# A nanobody against a gamma-butyrobetaine hydroxylase-like domain

One leucine on a strand of the target offered a binder both a hydrophobic side chain to cover and a backbone to pair with. It belonged to a gamma-butyrobetaine hydroxylase-like N-terminal domain-containing protein from Planctomycetota. Binding was never measured; every structure and outcome here was computed.

Target sequence: MKTPANIRVHKDDGILELVWADDDVSQIPFRAIRQDCRCAACVDEFTGRQVLDKESVPETIAPEDVSLTGNYALKIRWSDSHDSGLFTWDHLRSIADRLGESASAT

Starting nanobody: QVQLQESGGGLVQAGGSLRLSCAVSGISASDIPNYWYRQAPGKQRELVAIIFRNDNILYADSAKGRFTISRDNTKNTVYLQMDNLKPEDTAVYYCNAQLKDDEYWGQGTQVTVSS

Modelled complex:
Amino acid sequence: MKTPANIRVHKDDGILELVWADDDVSQIPFRAIRQDCRCAACVDEFTGRQVLDKESVPETIAPEDVSLTGNYALKIRWSDSHDSGLFTWDHLRSIADRLGESASAT
Amino acid sequence: QVQLQESGGGLVQAGGSLRLSCAVSGISASDIPNYWYRQAPGKQRELVAIIFRNDNILYADSAKGRFTISRDNTKNTVYLQMDNLKPEDTAVYYCNAQLKDDEYWGQGTQVTVSS
Repeated sequence: MKTPANIRVHKDDGILELVWADDDVSQIPFRAIRQDCRCAACVDEFTGRQVLDKESVPETIAPEDVSLTGNYALKIRWSDSHDSGLFTWDHLRSIADRLGESASAT
Repeated sequence: QVQLQESGGGLVQAGGSLRLSCAVSGISASDIPNYWYRQAPGKQRELVAIIFRNDNILYADSAKGRFTISRDNTKNTVYLQMDNLKPEDTAVYYCNAQLKDDEYWGQGTQVTVSS
């Protein structure tokens, strides 16, 4: 698992841009990232079910702080005051891939 | 060929400061992300800071507010300024660069923070 070569937070567009080590580019809406949060407040730790109501996430959701946690993850504090979310590079890539698959399916 | 050489480590008292340098050769330091890792005895190597190609910076929580990563393109050198050092910062510090499928490490520089 490798960190990306570039990261850019596009607050005006609501997108996290990642350029991976192989020069592949992911542009992931902030809302999609927040909606896929896997912390204990968003996912029941015993069942693995998502308890977060995805519709409750504002369209204007944005990161307020981003830091490294461990060797392969971001910790993001969100504009809705949610700050327990950890997002591995693999997790972020999986979100981007799912969005690309959904777009192709339409 | 890409080579990395760390310097600037040493013995310092708690509350003190050190600046680590990573001399980069074989590639421009501005063309790739540059990393500082550290490894304390008996522990896993941990990522401390990244400076990306576009000059965006991320820190581990343990480094935020005390450490500053920077890059001097005219000297082709990456720095880690470490302030308000604590005994738990004692480790070998490594600079790292990743170029596509290749990963490059320096030999490391020892930082020892005494109480």

Residues are numbered sequentially along each chain, without an antibody numbering scheme. In the starting model, that leucine, target L68, lay against binder L47, I50 and L58. Binder CDR2 also covered target P4 to I7, while framework residues D61 and K64 formed salt bridges with target K75 and D65, respectively. Each step changed the current lead, the best design so far, and was judged against it.

## Step 1: Y59F

Y59F in CDR2 left predicted binding about the same and was not kept. Either residue hydrogen-bonded to target L68 backbone to backbone, an interaction that needs no side-chain hydroxyl.

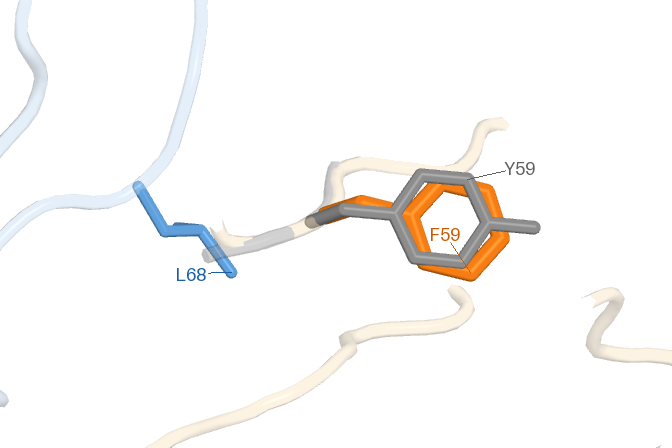
Y59F beside target L68, with the old side chain gray, the new one orange and the target blue. In every panel, a dashed line is a polar contact in that particular model; only those that persist from model to model count as bonds in the text.

## Step 2: L99E

L99E in CDR3 was predicted to improve binding and entered the current lead. Leucine had made no lasting target contact, whereas E99 formed a backbone hydrogen bond to target K2. Binder K100 settled against target A21 and D22, and binder K64 bonded to the backbone of target V66. No new salt bridge appeared, so the benefit may have come from how the loop sat.

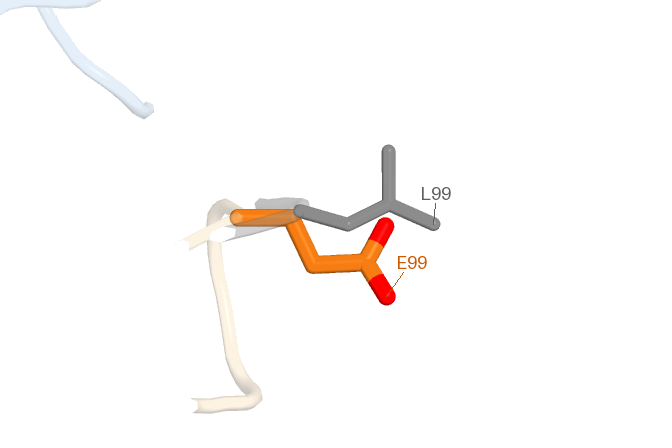
L99E, with no target residue near enough to be drawn.

## Step 3: L58W

L58W in CDR2 was predicted to impair binding severely and was discarded. Leucine had nestled against target V66 and L68; with tryptophan, the nanobody could not be placed reliably. The indole was probably too bulky for the space.

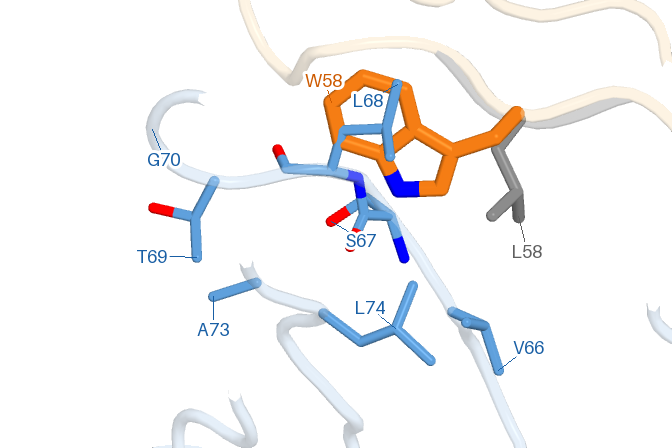
L58W laid onto the earlier design's pose, near target V66, S67, L68 and L74.

## Step 4: L58Y

Predicted binding was greatly impaired by L58Y, so leucine stayed. Its hydrophobic contacts with target V66 and L68 gave way to an uncertain arrangement of the two proteins. A rigid ring with a polar tip may have suited this patch poorly.

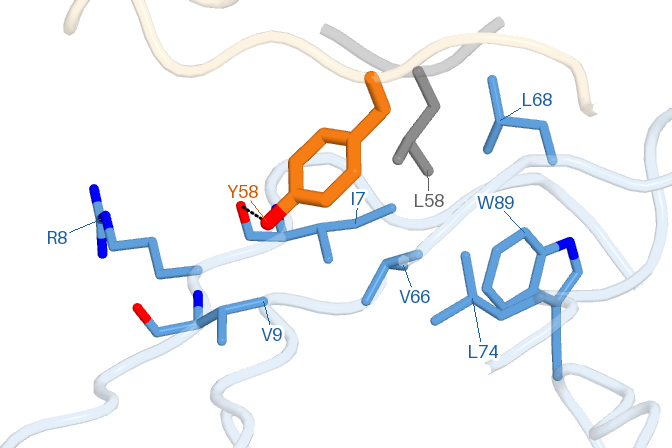
L58Y among target I7, V66, L68, L74 and W89.

## Step 5: Q98N

Q98N in CDR3 was predicted to impair binding and was set aside. Glutamine had grazed target K2 and T3, but the shorter asparagine brushed only K2, and binder K100 lost touch with target D22. Reach seemed to matter even for such light contacts.

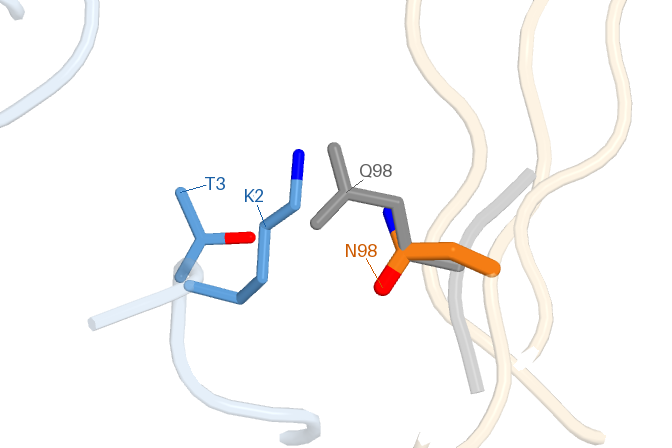
Q98N near target K2 and T3.

## Step 6: Y35H

The CDR1 change Y35H improved predicted binding and joined L99E in the current lead. In the preceding lead, tyrosine had simply rested against target T3. Histidine kept that contact and added a hydrogen bond, perhaps because its smaller ring placed a polar atom more conveniently for the threonine.

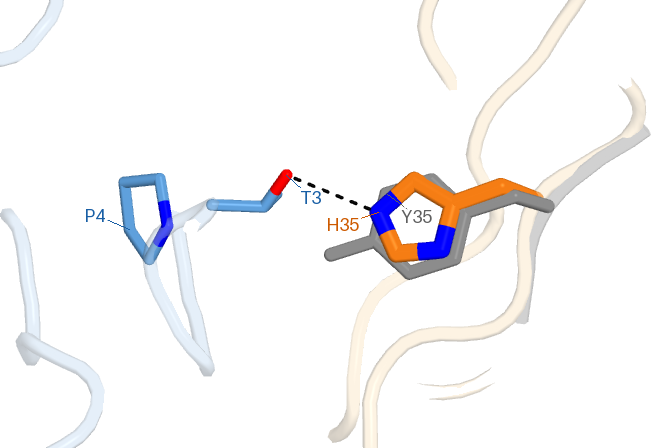
Y35H beside target T3 and P4.

## Step 7: F52Y

F52Y in CDR2 was predicted to impair binding sharply and was dropped. Phenylalanine had lain along target P4, A5, N6 and I7, whereas tyrosine yielded no dependable model of the complex. The added hydroxyl may have lacked room or a hydrogen-bond partner.

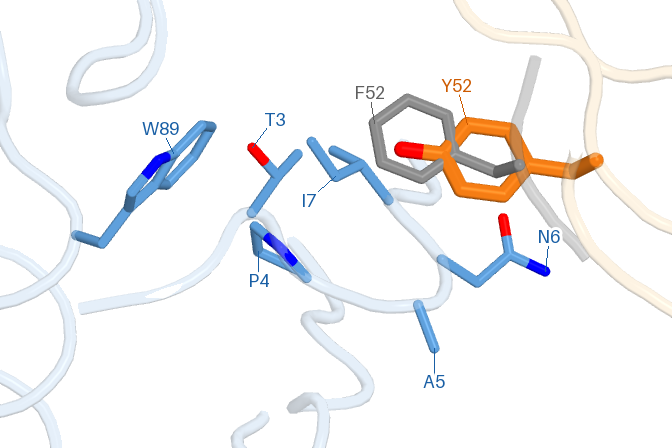
F52Y with target T3 to I7 and W89.

## Step 8: Y59F

Tried on the L99E+Y35H lead, Y59F again made little difference to predicted binding, and tyrosine was retained. The backbone pairing with target L68 persisted, further suggesting that the hydroxyl was dispensable.

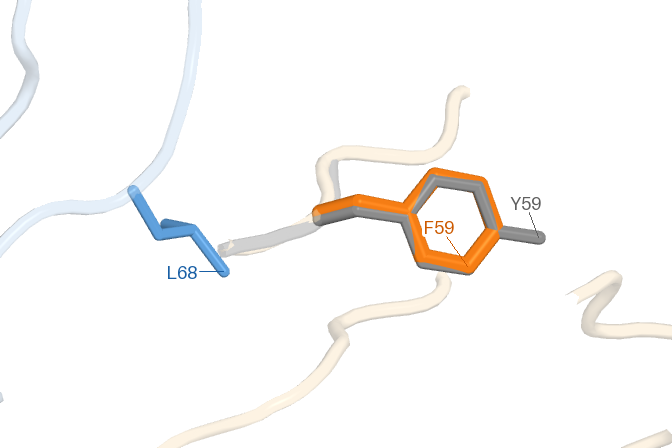
Y59F next to target L68.

## Step 9: Y59W

Y59W impaired predicted binding and was not adopted. The backbone bond to target L68 survived, and binder Y37 even gained contact with target N71. These contacts did not explain the cost of the larger ring.

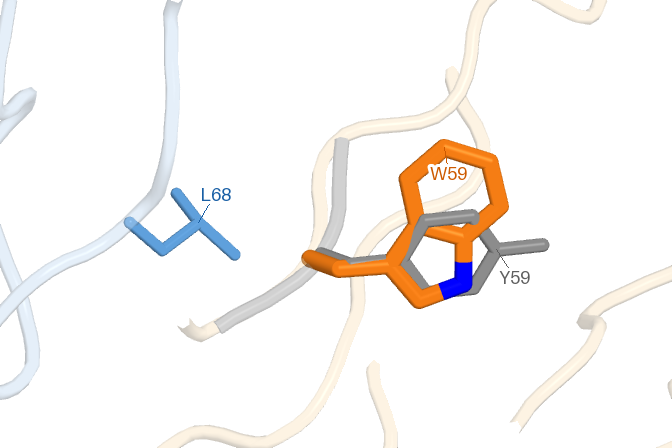
Y59W next to target L68.

## Step 10: I32V

I32V in CDR1 was predicted to improve binding, making L99E+Y35H+I32V the current lead. Neither residue touched the target consistently, although binder Q98 now pressed against target K2. Trimming the side chain may have helped indirectly by letting the loops settle.

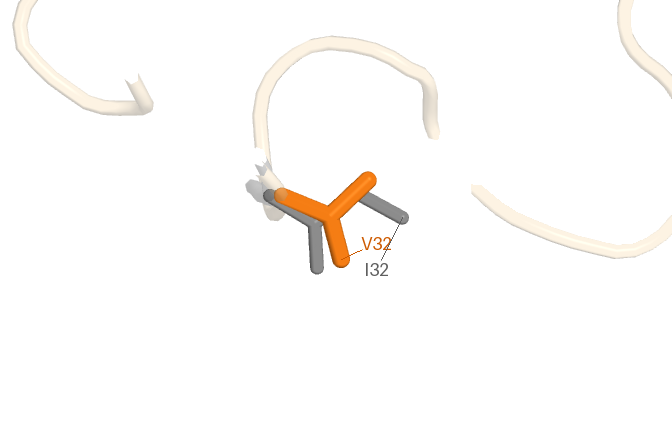
I32V, with no target residue close enough to appear.

## Step 11: R53Q

R53Q in CDR2 was predicted to impair binding, and arginine remained. Both residues lay against target A5 and paired with its backbone. Glutamine gained hydrogen bonds to target N6 but gave up the salt bridge to target D23, a charge pairing that the neutral bonds apparently could not replace.

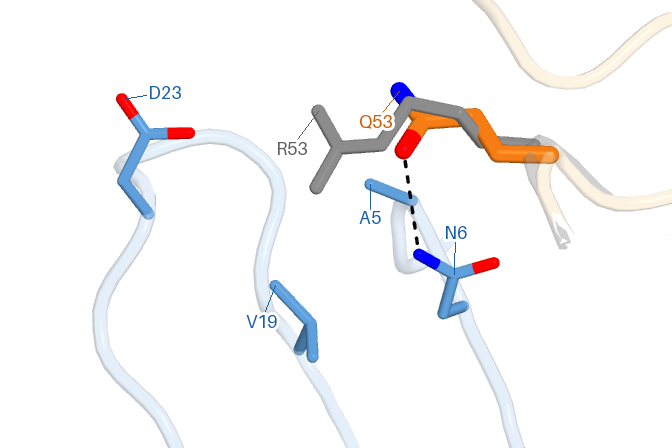
R53Q with target A5, N6, V19 and D23.

## Step 12: F52L

Modelled binding was impaired by F52L, which was rejected. The aromatic ring had spanned target T3 to I7, while leucine reached only N6 and I7. Binder N54 also lost its hold on those two residues, though binder N56 gained a bond to N6. The broad ring probably both covered this segment and positioned the surrounding loop.

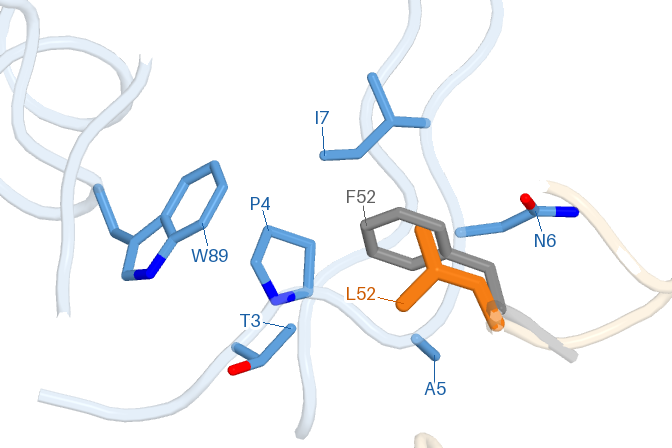
F52L with target T3 to I7 and W89.

## Step 13: H35N

H35N was predicted to impair binding and went no further. Histidine had both touched and hydrogen-bonded to target T3; asparagine held no stable target contact. Its amide can form similar bonds, but was likely too short to reach.

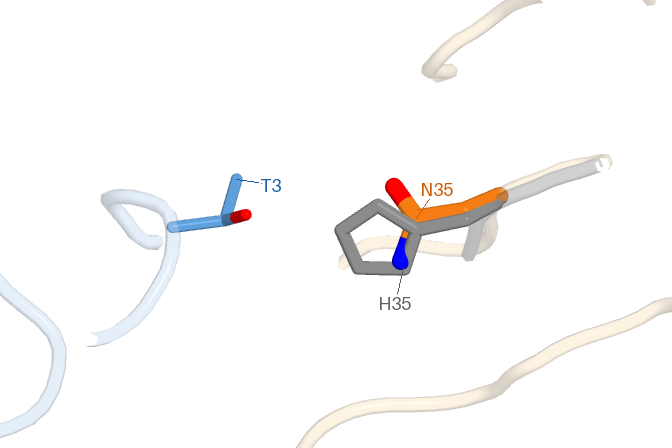
H35N near target T3.

## Step 14: I50S

The CDR2 change I50S impaired predicted binding, so isoleucine was kept. It had leaned on target T3 and L68, whereas serine only skimmed L68. Framework contacts rearranged around target G70 and N71, and binder N54 lost contact with target N6. The small polar residue presumably left a hydrophobic space unfilled.

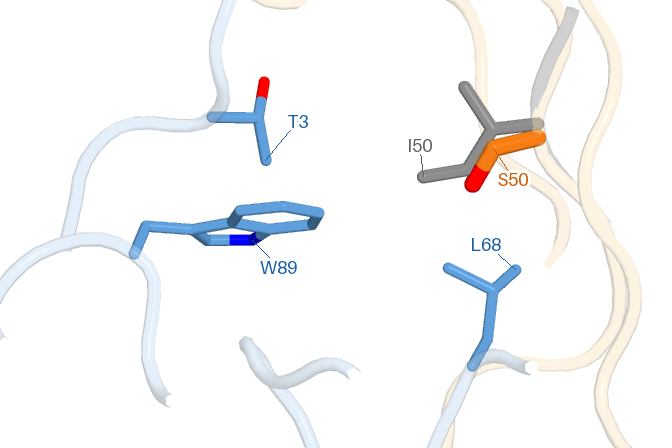
I50S with target T3, L68 and W89.

## Step 15: L58W

On the current lead, L58W was once more predicted to impair binding severely and was discarded. No credible placement replaced leucine's fit against target V66 and L68. The intervening CDR1 changes had apparently made no room for it.

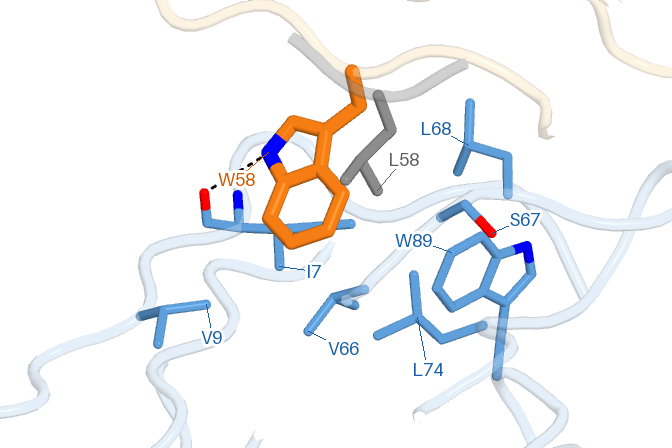
L58W among target I7, V66, L68, L74 and W89.

## Step 16: H35Y

The reversion H35Y was predicted to impair binding greatly, and histidine stayed. Both residues contacted and hydrogen-bonded to target T3, but with tyrosine, binder Q98 lost its bond to the T3 backbone. The larger ring may have disturbed Q98, though the contacts hardly accounted for so large an effect.

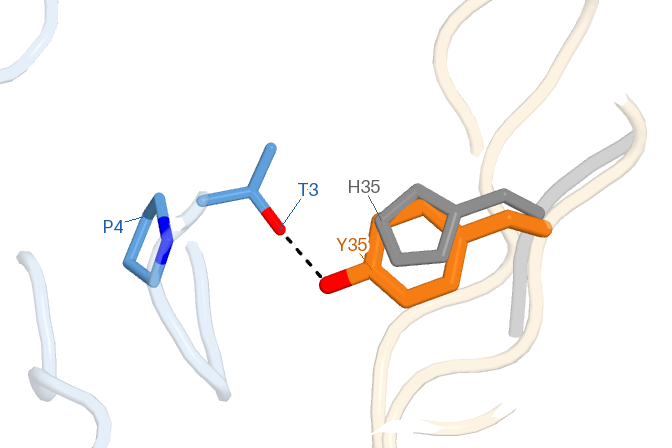
H35Y beside target T3 and P4.

## Step 17: L58K

L58K impaired computed binding and was not carried forward. Lysine preserved the contacts with target V66 and L68 and reached target I7, while binder K64 lost its bond to the V66 backbone. Fitting a longer, charged side chain among hydrophobic residues plausibly cost more than the added contact returned.

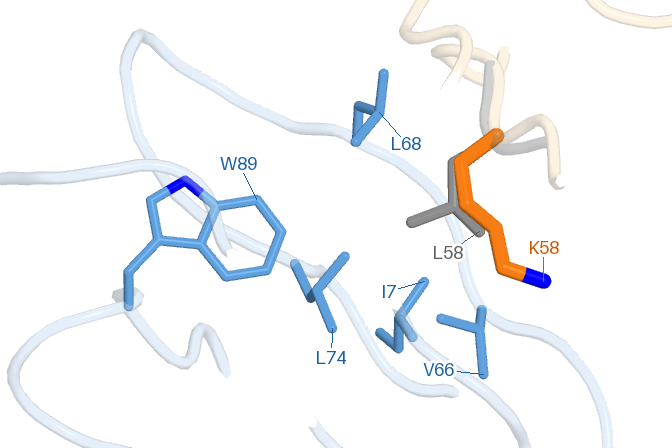
L58K among target I7, V66, L68, L74 and W89.

## Step 18: L58F

L58F was predicted to impair binding, leaving the current lead in place. Phenylalanine added target I7 to leucine's partners, V66 and L68. However, binder I50 parted from target T3, binder R53 lost its backbone pairing with target A5, and framework bonds shifted around target G70 and N71. The ring seemed to fit only by unsettling the rest of the interface.

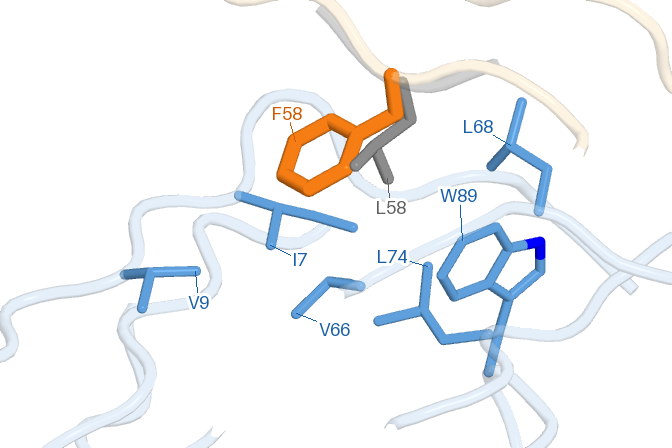
L58F among target I7, V9, V66, L68, L74 and W89.

## The final design: L99E+Y35H+I32V

The best design overall carried L99E+Y35H+I32V. Together these changes were predicted to improve binding greatly over the starting nanobody, and the interface was modelled with confidence.

Final sequence: QVQLQESGGGLVQAGGSLRLSCAVSGISASDVPNHWYRQAPGKQRELVAIIFRNDNILYADSAKGRFTISRDNTKNTVYLQMDNLKPEDTAVYYCNAQEKDDEYWGQGTQVTVSS

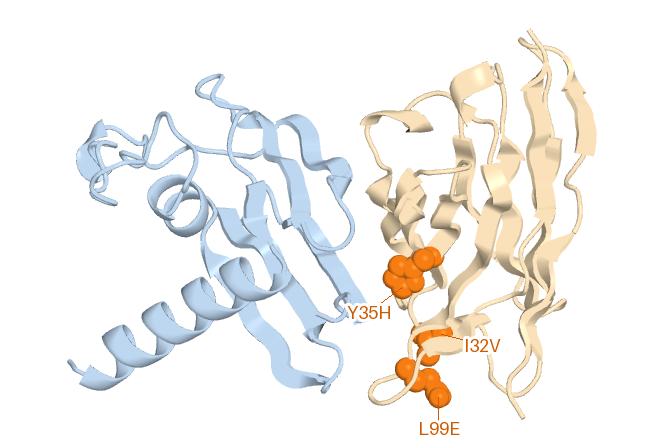
The whole final complex, with the target pale blue, the binder pale orange and the side chains changed by L99E+Y35H+I32V as orange spheres.

## What the predictions favored

The predictions favored a closely fitted hydrophobic center in the binder's CDR2: phenylalanine at 52 along target T3 to I7, isoleucine at 50 against target T3 and L68, and leucine at 58 against target V66 and L68. Arginine at 53 supplied a positive charge for target D23. Position 59 paired with target L68 through its backbone and accepted tyrosine or phenylalanine. Framework residues R45, L47, D61 and K64 extended the interface, but their preferences went untested.

Near the target's N terminus, the preferred binder residues were polar and of suitable reach: histidine at 35 for target T3, and glutamine at 98 for target K2 and T3. Glutamate at 99 and valine at 32 also helped, possibly by shaping the loops.

The predictions argued against aromatic rings or lysine at 58, a hydroxyl on the ring at 52 or loss of that ring, tyrosine at 35, tryptophan at 59, neutral glutamine at 53, and short polar replacements at 35, 50 and 98. On this target, they rewarded side chains that fitted without disturbing their neighbors over those that merely touched more surface.